# Designing a minibinder against the sugar 3,4-ketoisomerase QdtA

The starting design is a 92-residue minibinder that lays its third strand alongside the N-terminal strand of its target, a sugar 3,4-ketoisomerase QdtA cupin domain-containing protein from the Patescibacteria group.

Target sequence: MNYRISQFEKHSDHRGDLIVFLKNSELGNNFKQFGQIYFVTFEKKGTVRGNHYHNKWHEWFGIVAGEIEVTLEDVKTKEKVSLILDAKKNKYMRLEIGPYVAHTFRSISEYAALINYADSEWYSDDTVHYKID

Starting design: NILVEFSDTNPKGARVSVRIRYDEKSNSWELEGSPNVKLPEDASPEARRLAKELRAAFVKTMTDGDATLAQLLAYAARLRELAEQLMAELDK

In silico complex, binder last:
């Protein structure tokens, strides 16, 4: 399954946290154009987003607030895994998701938010609806 | 900087990569990992059980954001043990 998890330091003090979410040096050896960044919010516990995979997109996700259960499924092998992103942990966790990995995000907390970087601008032909059961 | 890294690879299937970078100056670490657990279609029930356990242990290792360095190294040792058990099972 094409996914990767990174765990690293937060820069914390009495004012809160500063997180270097993603650096250019982490995008690999090839020069690439800037893709896009988005934020997504979950306004109610149990809110589900996703149920799709991409043909080409590589995405980096990070938790901004709350607690989210992520479910991943390799659409080719049907391998499935679940993991939790939790903004309150001492270390920061970043999740990379590559092509042909279906994903859902479910809010465990009352409010949650994710940040995303994707390696191109979104286009509809890249996105395939896929319900993870 | 001190780097701790393991990767266990078998031609028939199991590869788990976890990299731990320990910075003595800041007494801090970063970790990065990816699973690559491939089973043949005729894998035994025990091989399938071990693969499931290995994947769960990988997720625990990578998402325990409150773990100490000692706990992380123990998690890494458990991942290696599970990978070795899976490879032994696949070699039967």
């Amino acid at each position: 399954m094409n996914y990767r998890i990174s765990q690293f330091e937060k820069h914390s003090d009495h004012r809160g946290d500063l997180i270097v979410f993603l650096k250019n040096s982490e995008l690999g050896n090839n020069f690439k154009q800037f893709g896009q960044i988005y934020f997504v919010t979950f306004e109610k516990k149990g809110t589900v987003r996703g149920n799709h995979y991409h043909n080409k997109w590589h995405e980096w996700f990070g938790i901004v607030a709350g607690e989210i259960e992520v479910t991943l499924e390799d659409v080719k092998t049907k391998e499935k895994v679940s993991l939790i992103l939790d903004a309150k942990k001492n270390k920061y966790m970043r999740l990379e998701i590559g092509p042909y990995v279906a994903h859902t995000f479910r809010s465990i907390s009352e409010y949650a938010a994710l940040i995303n970087y994707a390696d191109s601008e979104w286009y509809s032909d890249d996105t395939v609806h896929y319900k993870i059961d | 900087n001190i780097l701790v890294e393991f990767s266990d690879t078998n031609p028939k299937g199991a590869r788990v990569s976890v990299r731990i970078r320990y910075d003595e100056k800041s007494n801090s670490w970063e970790l990065e990992g990816s699973p690559n657990v491939k089973l043949p279609e005729d894998a035994s029930p025990e091989a399938r059980r071990l693969a499931k356990e290995l994947r769960a242990a990988f997720v625990k290792t990578m998402t325990d954001g409150d773990a100490t360095l000692a706990q992380l190294l123990a998690y890494a040792a458990r991942l290696r043990e599970l990978a070795e058990q899976l490879m032994a099972e696949l070699d039967k």

The backbones of binder Leu31 and Gly33 hydrogen-bond to those of target Gln7 and Ile5. From the binder's first helix, Phe58, Val59, Met62 and Thr63 rest against target Tyr3, Leu83, Ile5 and Met93, respectively. Salt bridges link binder Glu32, Arg55 and Asp66 to target Arg4, Glu79 and Lys89.

Every structure and effect described here is computed, not measured. Each trial edits the incumbent, the best binder so far, and is compared with it.

1. What happens with Glu30 to Arg, Leu31 to Ile and Ser34 to Asp? Binding is predicted to weaken sharply. These strand residues originally touch target Phe8, Gln7 and Arg4, respectively. The edits reverse one charge, add another and move a branch next to the backbone, but the variant has no reliable placement, so the cause stays unclear.

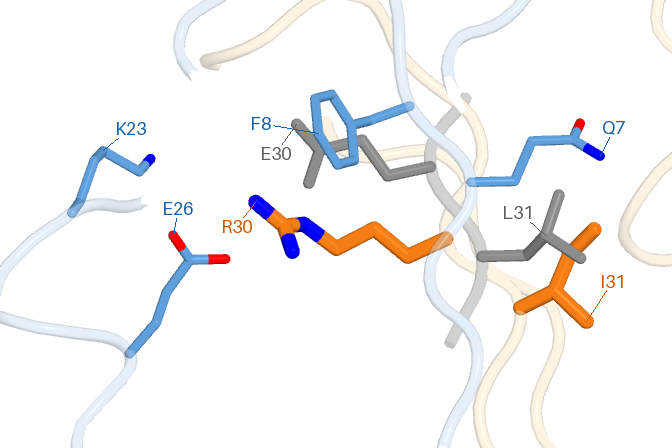
Glu30 to Arg and Leu31 to Ile, laid onto the earlier pose near target Gln7, Phe8, Lys23 and Glu26, with old side chains gray, new ones orange and target residues blue. Dashes in these pictures mark polar contacts in a single prediction; the text goes by what most predictions agree on, which may be fewer bonds.

2. How does the binder fare with Phe58 to Leu, Thr61 to Ser and Asp64 to Asn? The modelled interface deteriorates greatly, leaving no dependable pose. Helix residue Phe58 meets target Tyr3 in the incumbent, while the other two only graze target Gln7. Losing an aromatic partner for that tyrosine may matter, though the edits cannot be separated.

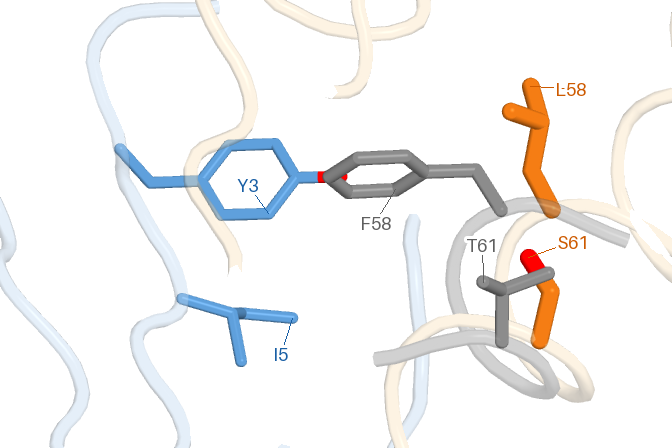
Phe58 to Leu and Thr61 to Ser, with target Tyr3 and Ile5.

3. What comes of Glu32 to Ser, Arg55 to Asn and Phe58 to Leu? A large loss of binding is predicted, and the binder cannot be placed with confidence. The edits remove the charges that pair with target Arg4 and Glu79, along with the ring beside target Tyr3. Leu58 is shared with the previous trial, which makes it a suspect without proving anything.

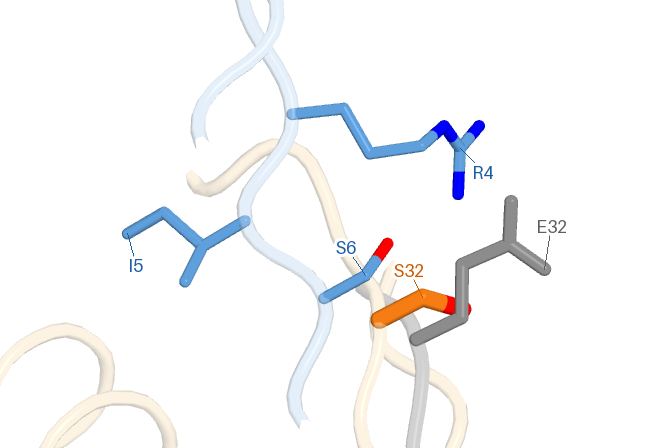
Glu32 to Ser, with target Arg4, Ile5 and Ser6.

4. What about Gly33 to Ile, Phe58 to Tyr and Met62 to Asn? The modelled interface deteriorates severely, and the pose is uncertain. In the incumbent, Gly33 pairs with the backbone of target Ile5 while Met62 covers its side chain. Added bulk in the strand and polar groups in the helix may suit this hydrophobic spot poorly.

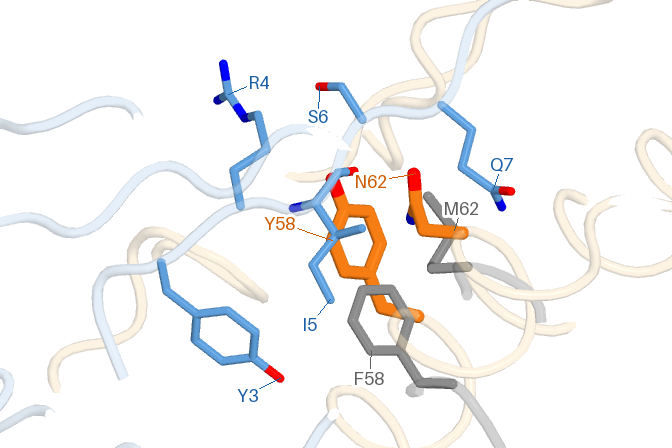
Met62 to Asn and Phe58 to Tyr, along target Tyr3 through Gln7.

5. Where do Ser28 to Thr, Gly33 to Ala and Glu41 to Lys lead? They are predicted to weaken binding greatly, again without a trustworthy pose. Loop residue Ser28 originally touches target Glu9, and Glu41 has no lasting target contact. Even a methyl group at position 33 might crowd the strand pairing at target Ile5, although the other edits could contribute.

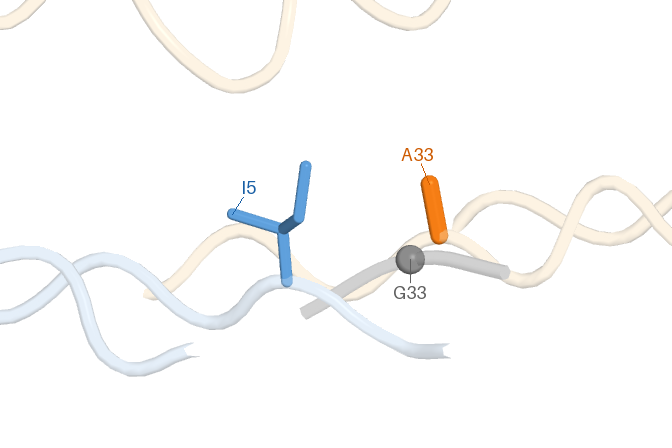
Gly33 to Ala, beside target Ile5.

6. What follows from Glu32 to Thr, Pro35 to Leu and Arg55 to His? The modelled interface improves, and this variant becomes the incumbent, carrying all three edits forward. Thr32 gives up the salt bridge to target Arg4 but keeps touching it, hydrogen-bonds to target Ser6 and removes a negative charge near target Glu96. Leu35, which has the backbone NH that proline lacks, pairs with target Tyr3, and binder Val37 extends the pairing to target Met1. Where Arg55 formed a salt bridge with target Glu79, His55 nestles among target Met1, Tyr3, Glu79 and Val81, hydrogen-bonding to the tyrosine and glutamate. The longer pairing and snug ring plausibly share the credit.

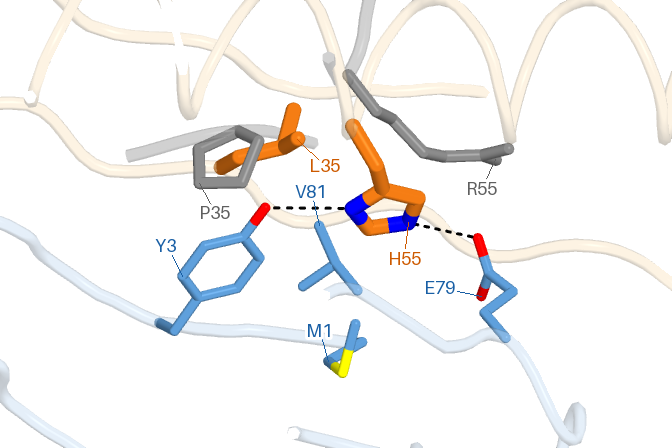
Arg55 to His and Pro35 to Leu, with target Met1, Tyr3, Glu79 and Val81.

7. What do Ser28 to Leu, Asn36 to Leu and Phe58 to Tyr do? They are predicted to weaken binding. Leu28 cannot keep the serine's hydrogen bond to target Glu9, and Leu36 loses contact with target Asn2. Tyr58 adds a hydrogen bond to the backbone of target Ile5, but binder Gly33 and Leu35 lose their strand pairing, perhaps because the hydroxyl competes with it.

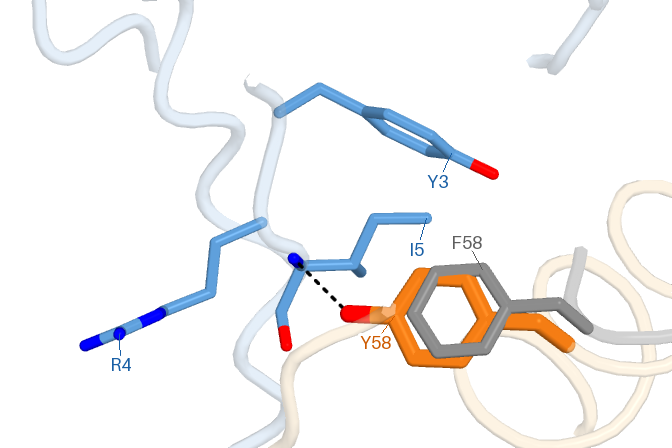
Phe58 to Tyr, with target Tyr3, Arg4 and Ile5.

8. How do Gly33 to Trp, Asn36 to Trp and Met62 to Ser play out? The modelled interface deteriorates greatly. Trp33 still pairs with target Ile5, and the smaller Ser62 still touches it, but Trp36 leaves target Asn2 and only brushes target Met1. Binder Leu35 also loses its backbone bond to target Tyr3, suggesting that the bulky rings disturb the strand.

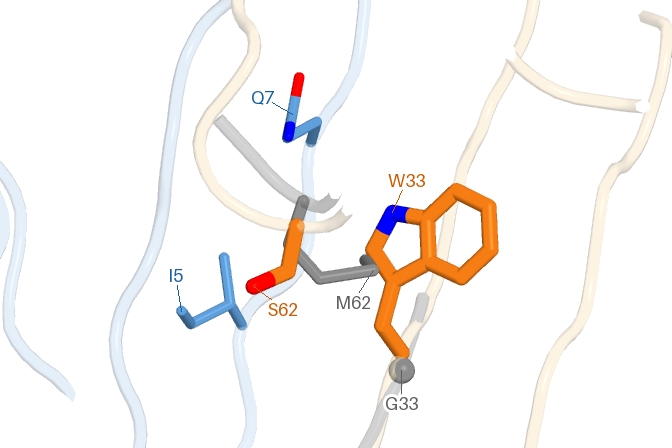
Gly33 to Trp and Met62 to Ser, with target Ile5 and Gln7.

9. What is the effect of Asn27 to Asp, Ser28 to Asp and Trp29 to Pro? These loop edits are predicted to strengthen binding greatly, and all three pass into the new incumbent. Asp28 trades a hydrogen bond with target Glu9 for a salt bridge with target Lys23, which Asp27 also grazes. Pro29 drops the tryptophan's backbone bond to target Lys91 and settles against target Ser6, Phe8 and Glu26. Farther away, binder Leu39 and Arg48 reach target Thr77. A stiffer, acidic loop may seat the whole binder better, though no edit is tested alone.

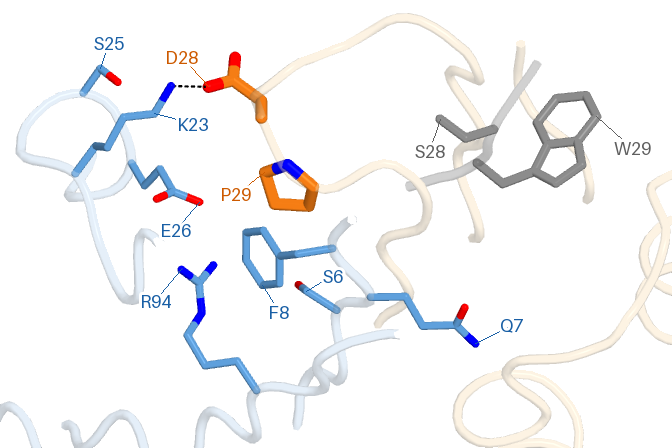
Trp29 to Pro and Ser28 to Asp, with the old binder laid onto the new pose near target Ser6, Phe8, Lys23 and Glu26.

10. What results from Pro29 to Trp, Asn36 to Leu and His55 to Arg? Predicted binding weakens steeply, and no credible pose emerges. The edits replace the proline against target Phe8, the asparagine beside target Asn2 and the histidine bonded to target Tyr3 and Glu79. Disturbing both ends of the paired strand at once may be too much.

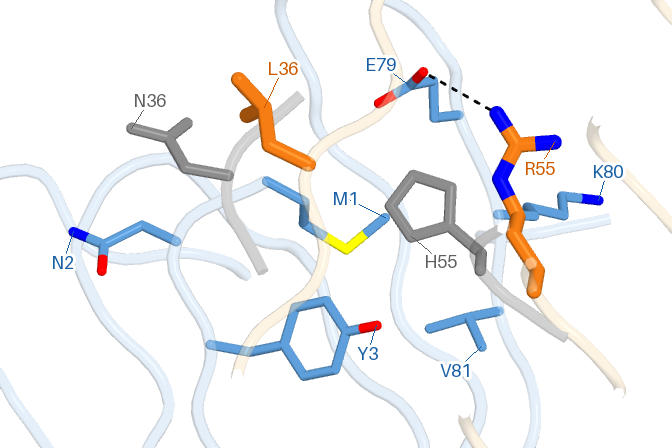
His55 to Arg and Asn36 to Leu, with target Met1, Asn2, Tyr3, Glu79 and Val81.

11. What do Pro29 to Met, Leu31 to Ile and Asn36 to Ser bring? The modelled interface holds about level, and the incumbent stays. Met29 exchanges the proline's contacts for a backbone hydrogen bond to target Lys91. Ile31 preserves the leucine's pairing and contact with target Gln7, and Ser36 hydrogen-bonds to target Asn2. Proline therefore seems dispensable, at least in this combination.

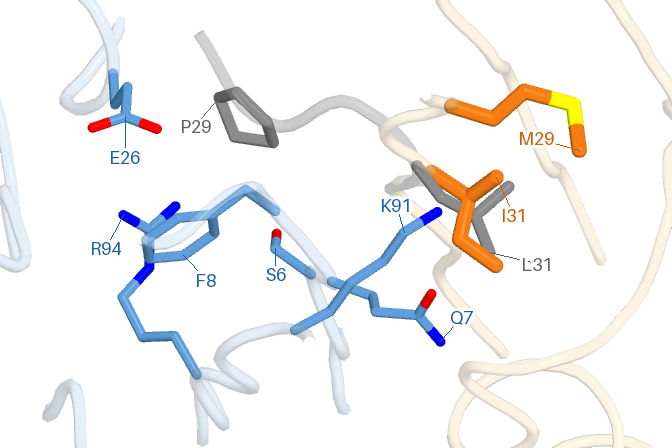
Leu31 to Ile and Pro29 to Met, with target Ser6, Gln7, Phe8, Glu26 and Lys91.

12. How does the design respond to Asp28 to Leu, Leu31 to Arg and Val59 to Ile? Binding is predicted to weaken greatly. Leu28 touches target Glu26, leaving binder Asp27 to take over the salt bridge with target Lys23, and Arg31 keeps the contacts with target Gln7. Ile59 shifts from target Val81 and Leu83 to Tyr3, which binder Leu35 stops resting against. The larger helix residue may upset a close fit.

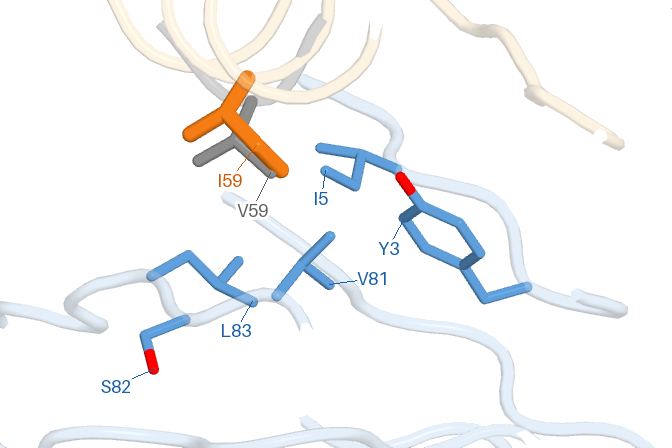
Val59 to Ile, with target Tyr3, Ile5, Val81 and Leu83.

13. What about Asp28 to Tyr, Val37 to Thr and His55 to Trp? The modelled interface deteriorates sharply. Tyr28 gains contacts with target Phe8 and Val20 but forfeits the salt bridge to target Lys23. Thr37 hydrogen-bonds to target Glu79 instead of pairing with target Met1, while Trp55 loses the histidine's Met1 contact and Tyr3 hydrogen bond. The new contacts apparently cannot offset a loosened strand end.

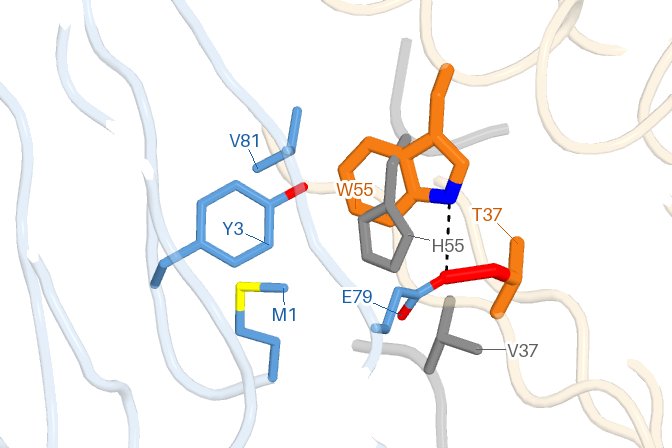
His55 to Trp and Val37 to Thr, with target Met1, Tyr3, Glu79 and Val81.

14. What happens with Asp27 to Asn, Val59 to Thr and Met62 to Ile? A large drop in binding is predicted. Asn27 loses a faint contact with target Lys23, while Ile62 keeps the methionine's contacts with target Ile5 and Gln7. Thr59 leaves target Val81 and Leu83 and merely skims target Ser82, probably because a hydroxyl suits that greasy patch less well than a methyl.

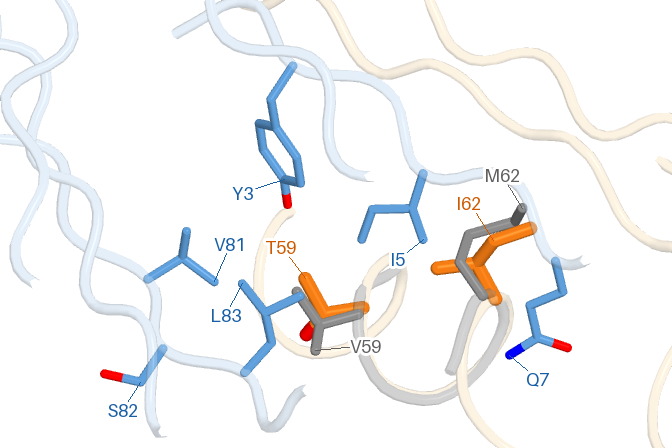
Val59 to Thr and Met62 to Ile, with target Ile5, Gln7, Val81, Ser82 and Leu83.

15. Where do Pro29 to Trp, Leu35 to Gly and His55 to Arg take the design? The modelled interface deteriorates heavily. Trp29 turns from the proline's site to target Lys91, and Gly35 has no side chain to rest against target Tyr3. Arg55 forms a salt bridge with target Glu79 but loses target Met1 and Tyr3, and binder Val37 unpairs from that methionine. Charge pairing seems a poor substitute for the close fit.

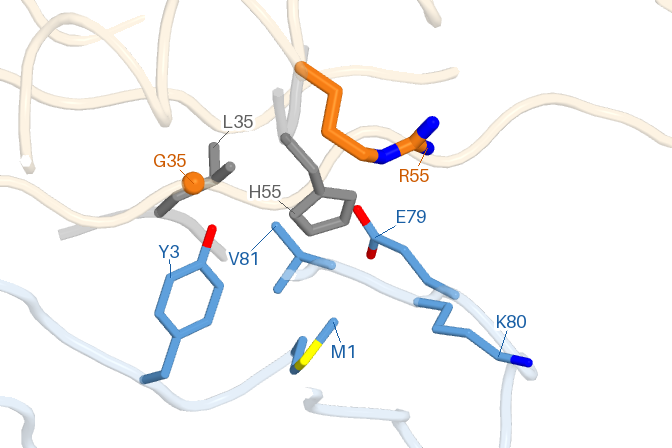
His55 to Arg and Leu35 to Gly, with target Met1, Tyr3, Glu79 and Val81.

16. What comes of Pro29 to Trp, Leu31 to Ile and Met62 to Ile? They are predicted to weaken binding greatly. Trp29 swaps the proline's contacts for a backbone bond to target Lys91. Ile31 keeps only its backbone pairing with target Gln7, Ile62 loses its bond to that residue, and the contacts with target Thr77 vanish. Since Ile31 is tolerated in trial 11, suspicion leans toward the other two edits.

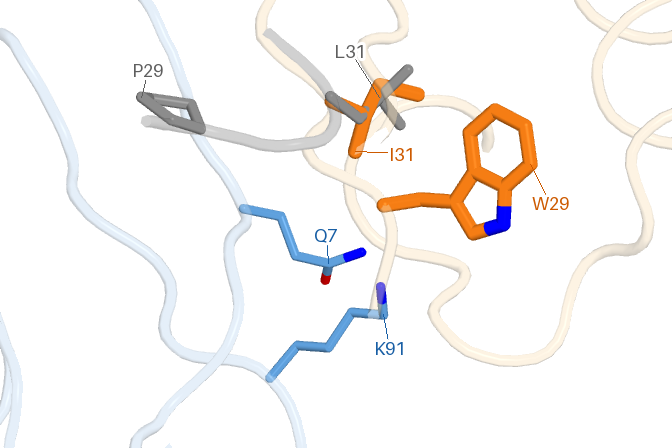
Pro29 to Trp and Leu31 to Ile, with the old binder laid onto the new pose near target Gln7 and Lys91.

17. How do Ser26 to Thr, Leu31 to Ile and His55 to Gln fare? The modelled interface deteriorates greatly. Position 26 stays clear of the target, and Ile31 retains the contacts with target Gln7. Gln55 still touches target Val81 and bonds to the backbone of target Lys80, but abandons target Met1, Tyr3 and Glu79. Binder Leu35 also lets go of that tyrosine, making the lost histidine the likeliest cause.

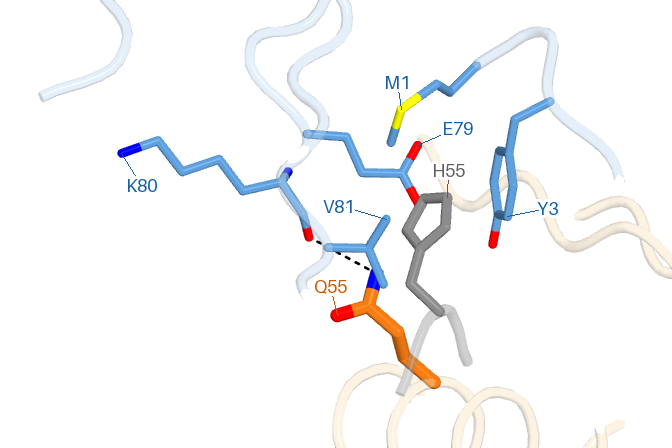
His55 to Gln, with target Met1, Tyr3, Glu79, Lys80 and Val81.

18. What follows from Pro29 to Phe, Leu31 to Met and Asp64 to Gln? Binding is predicted to weaken. Phe29 leans on target Lys91 instead of Ser6, Phe8 and Glu26. Met31 keeps the backbone pairing with target Gln7 but loses the leucine's side-chain contact, while Gln64 gains a backbone bond to that glutamine. With gains and losses mixed, the contacts give no clear explanation.

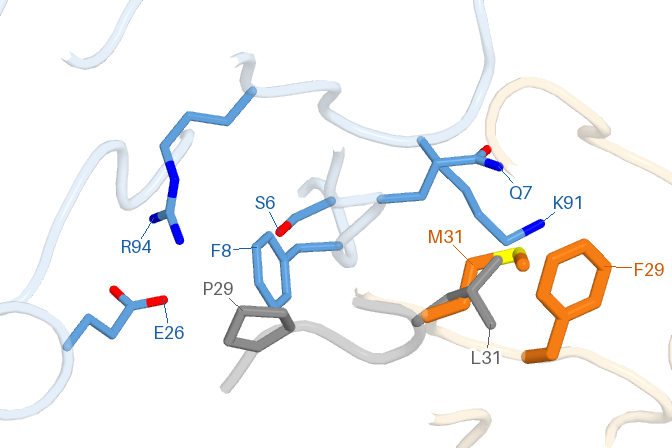
Leu31 to Met and Pro29 to Phe, with target Ser6, Gln7, Phe8, Glu26 and Lys91.

19. What do Pro29 to Ala, Leu35 to Trp and Met62 to Ala do? The modelled interface deteriorates. Ala29 trades the proline's contacts for a backbone bond to target Lys91, and Ala62 still touches target Ile5, presumably covering less of it. Trp35 keeps its hold on target Tyr3 and adds a hydrogen bond to target Glu79. However, binder Val37 loses target Glu79 and binder Leu39 loses target Thr77, perhaps displaced by the large ring.

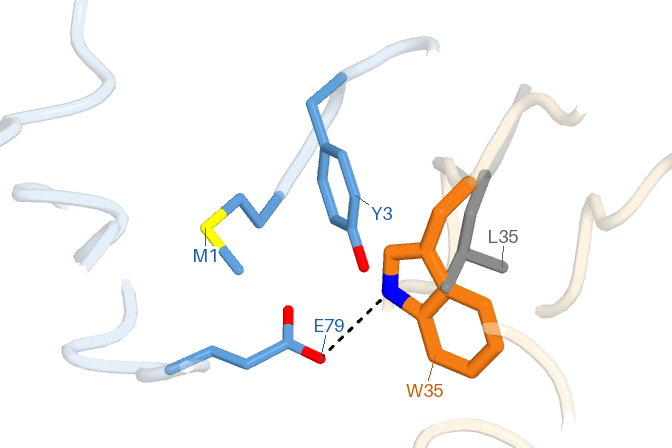
Leu35 to Trp, with target Met1, Tyr3 and Glu79.

The best design overall comes from trial 9 and carries Asp27, Asp28, Pro29, Thr32, Leu35 and His55. Its interface is confidently modelled, and it is predicted to bind much more strongly than the starting design.

Final design: NILVEFSDTNPKGARVSVRIRYDEKSDDPELTGSLNVKLPEDASPEARRLAKELHAAFVKTMTDGDATLAQLLAYAARLRELAEQLMAELDK

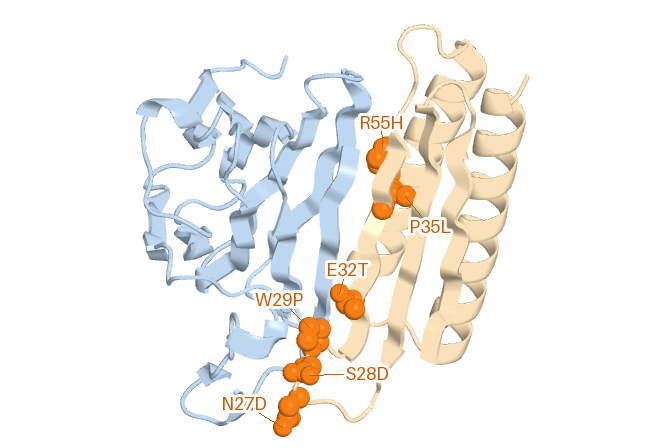
The whole final complex, with the target pale blue, the binder pale orange and side chains that differ from the start as orange spheres.

What does this target want from a binder? Because the edits come in groups, preferences at single positions remain inferences. The predictions favor a long strand pairing, with binder positions 31, 33, 35 and 37 bonded to target Gln7, Ile5, Tyr3 and Met1. That strand does best with leucine or isoleucine at 31, glycine at 33, leucine at 35, a small polar residue at 36 and valine at 37. In the binder's helix, the predictions favor histidine at 55 between target Tyr3 and Glu79, with hydrophobic Phe58, Val59 and Met62 covering target Tyr3, Ile5, Val81 and Leu83. In the binder's loop, they favor an acid at 28 for target Lys23 and proline, or possibly methionine, at 29.

They disfavor aromatic residues at binder position 29, added bulk at 33 and 36, polar groups in the helix's hydrophobic patch, and replacing His55. Above all, they disfavor gaining a side-chain contact at the expense of the backbone pairing.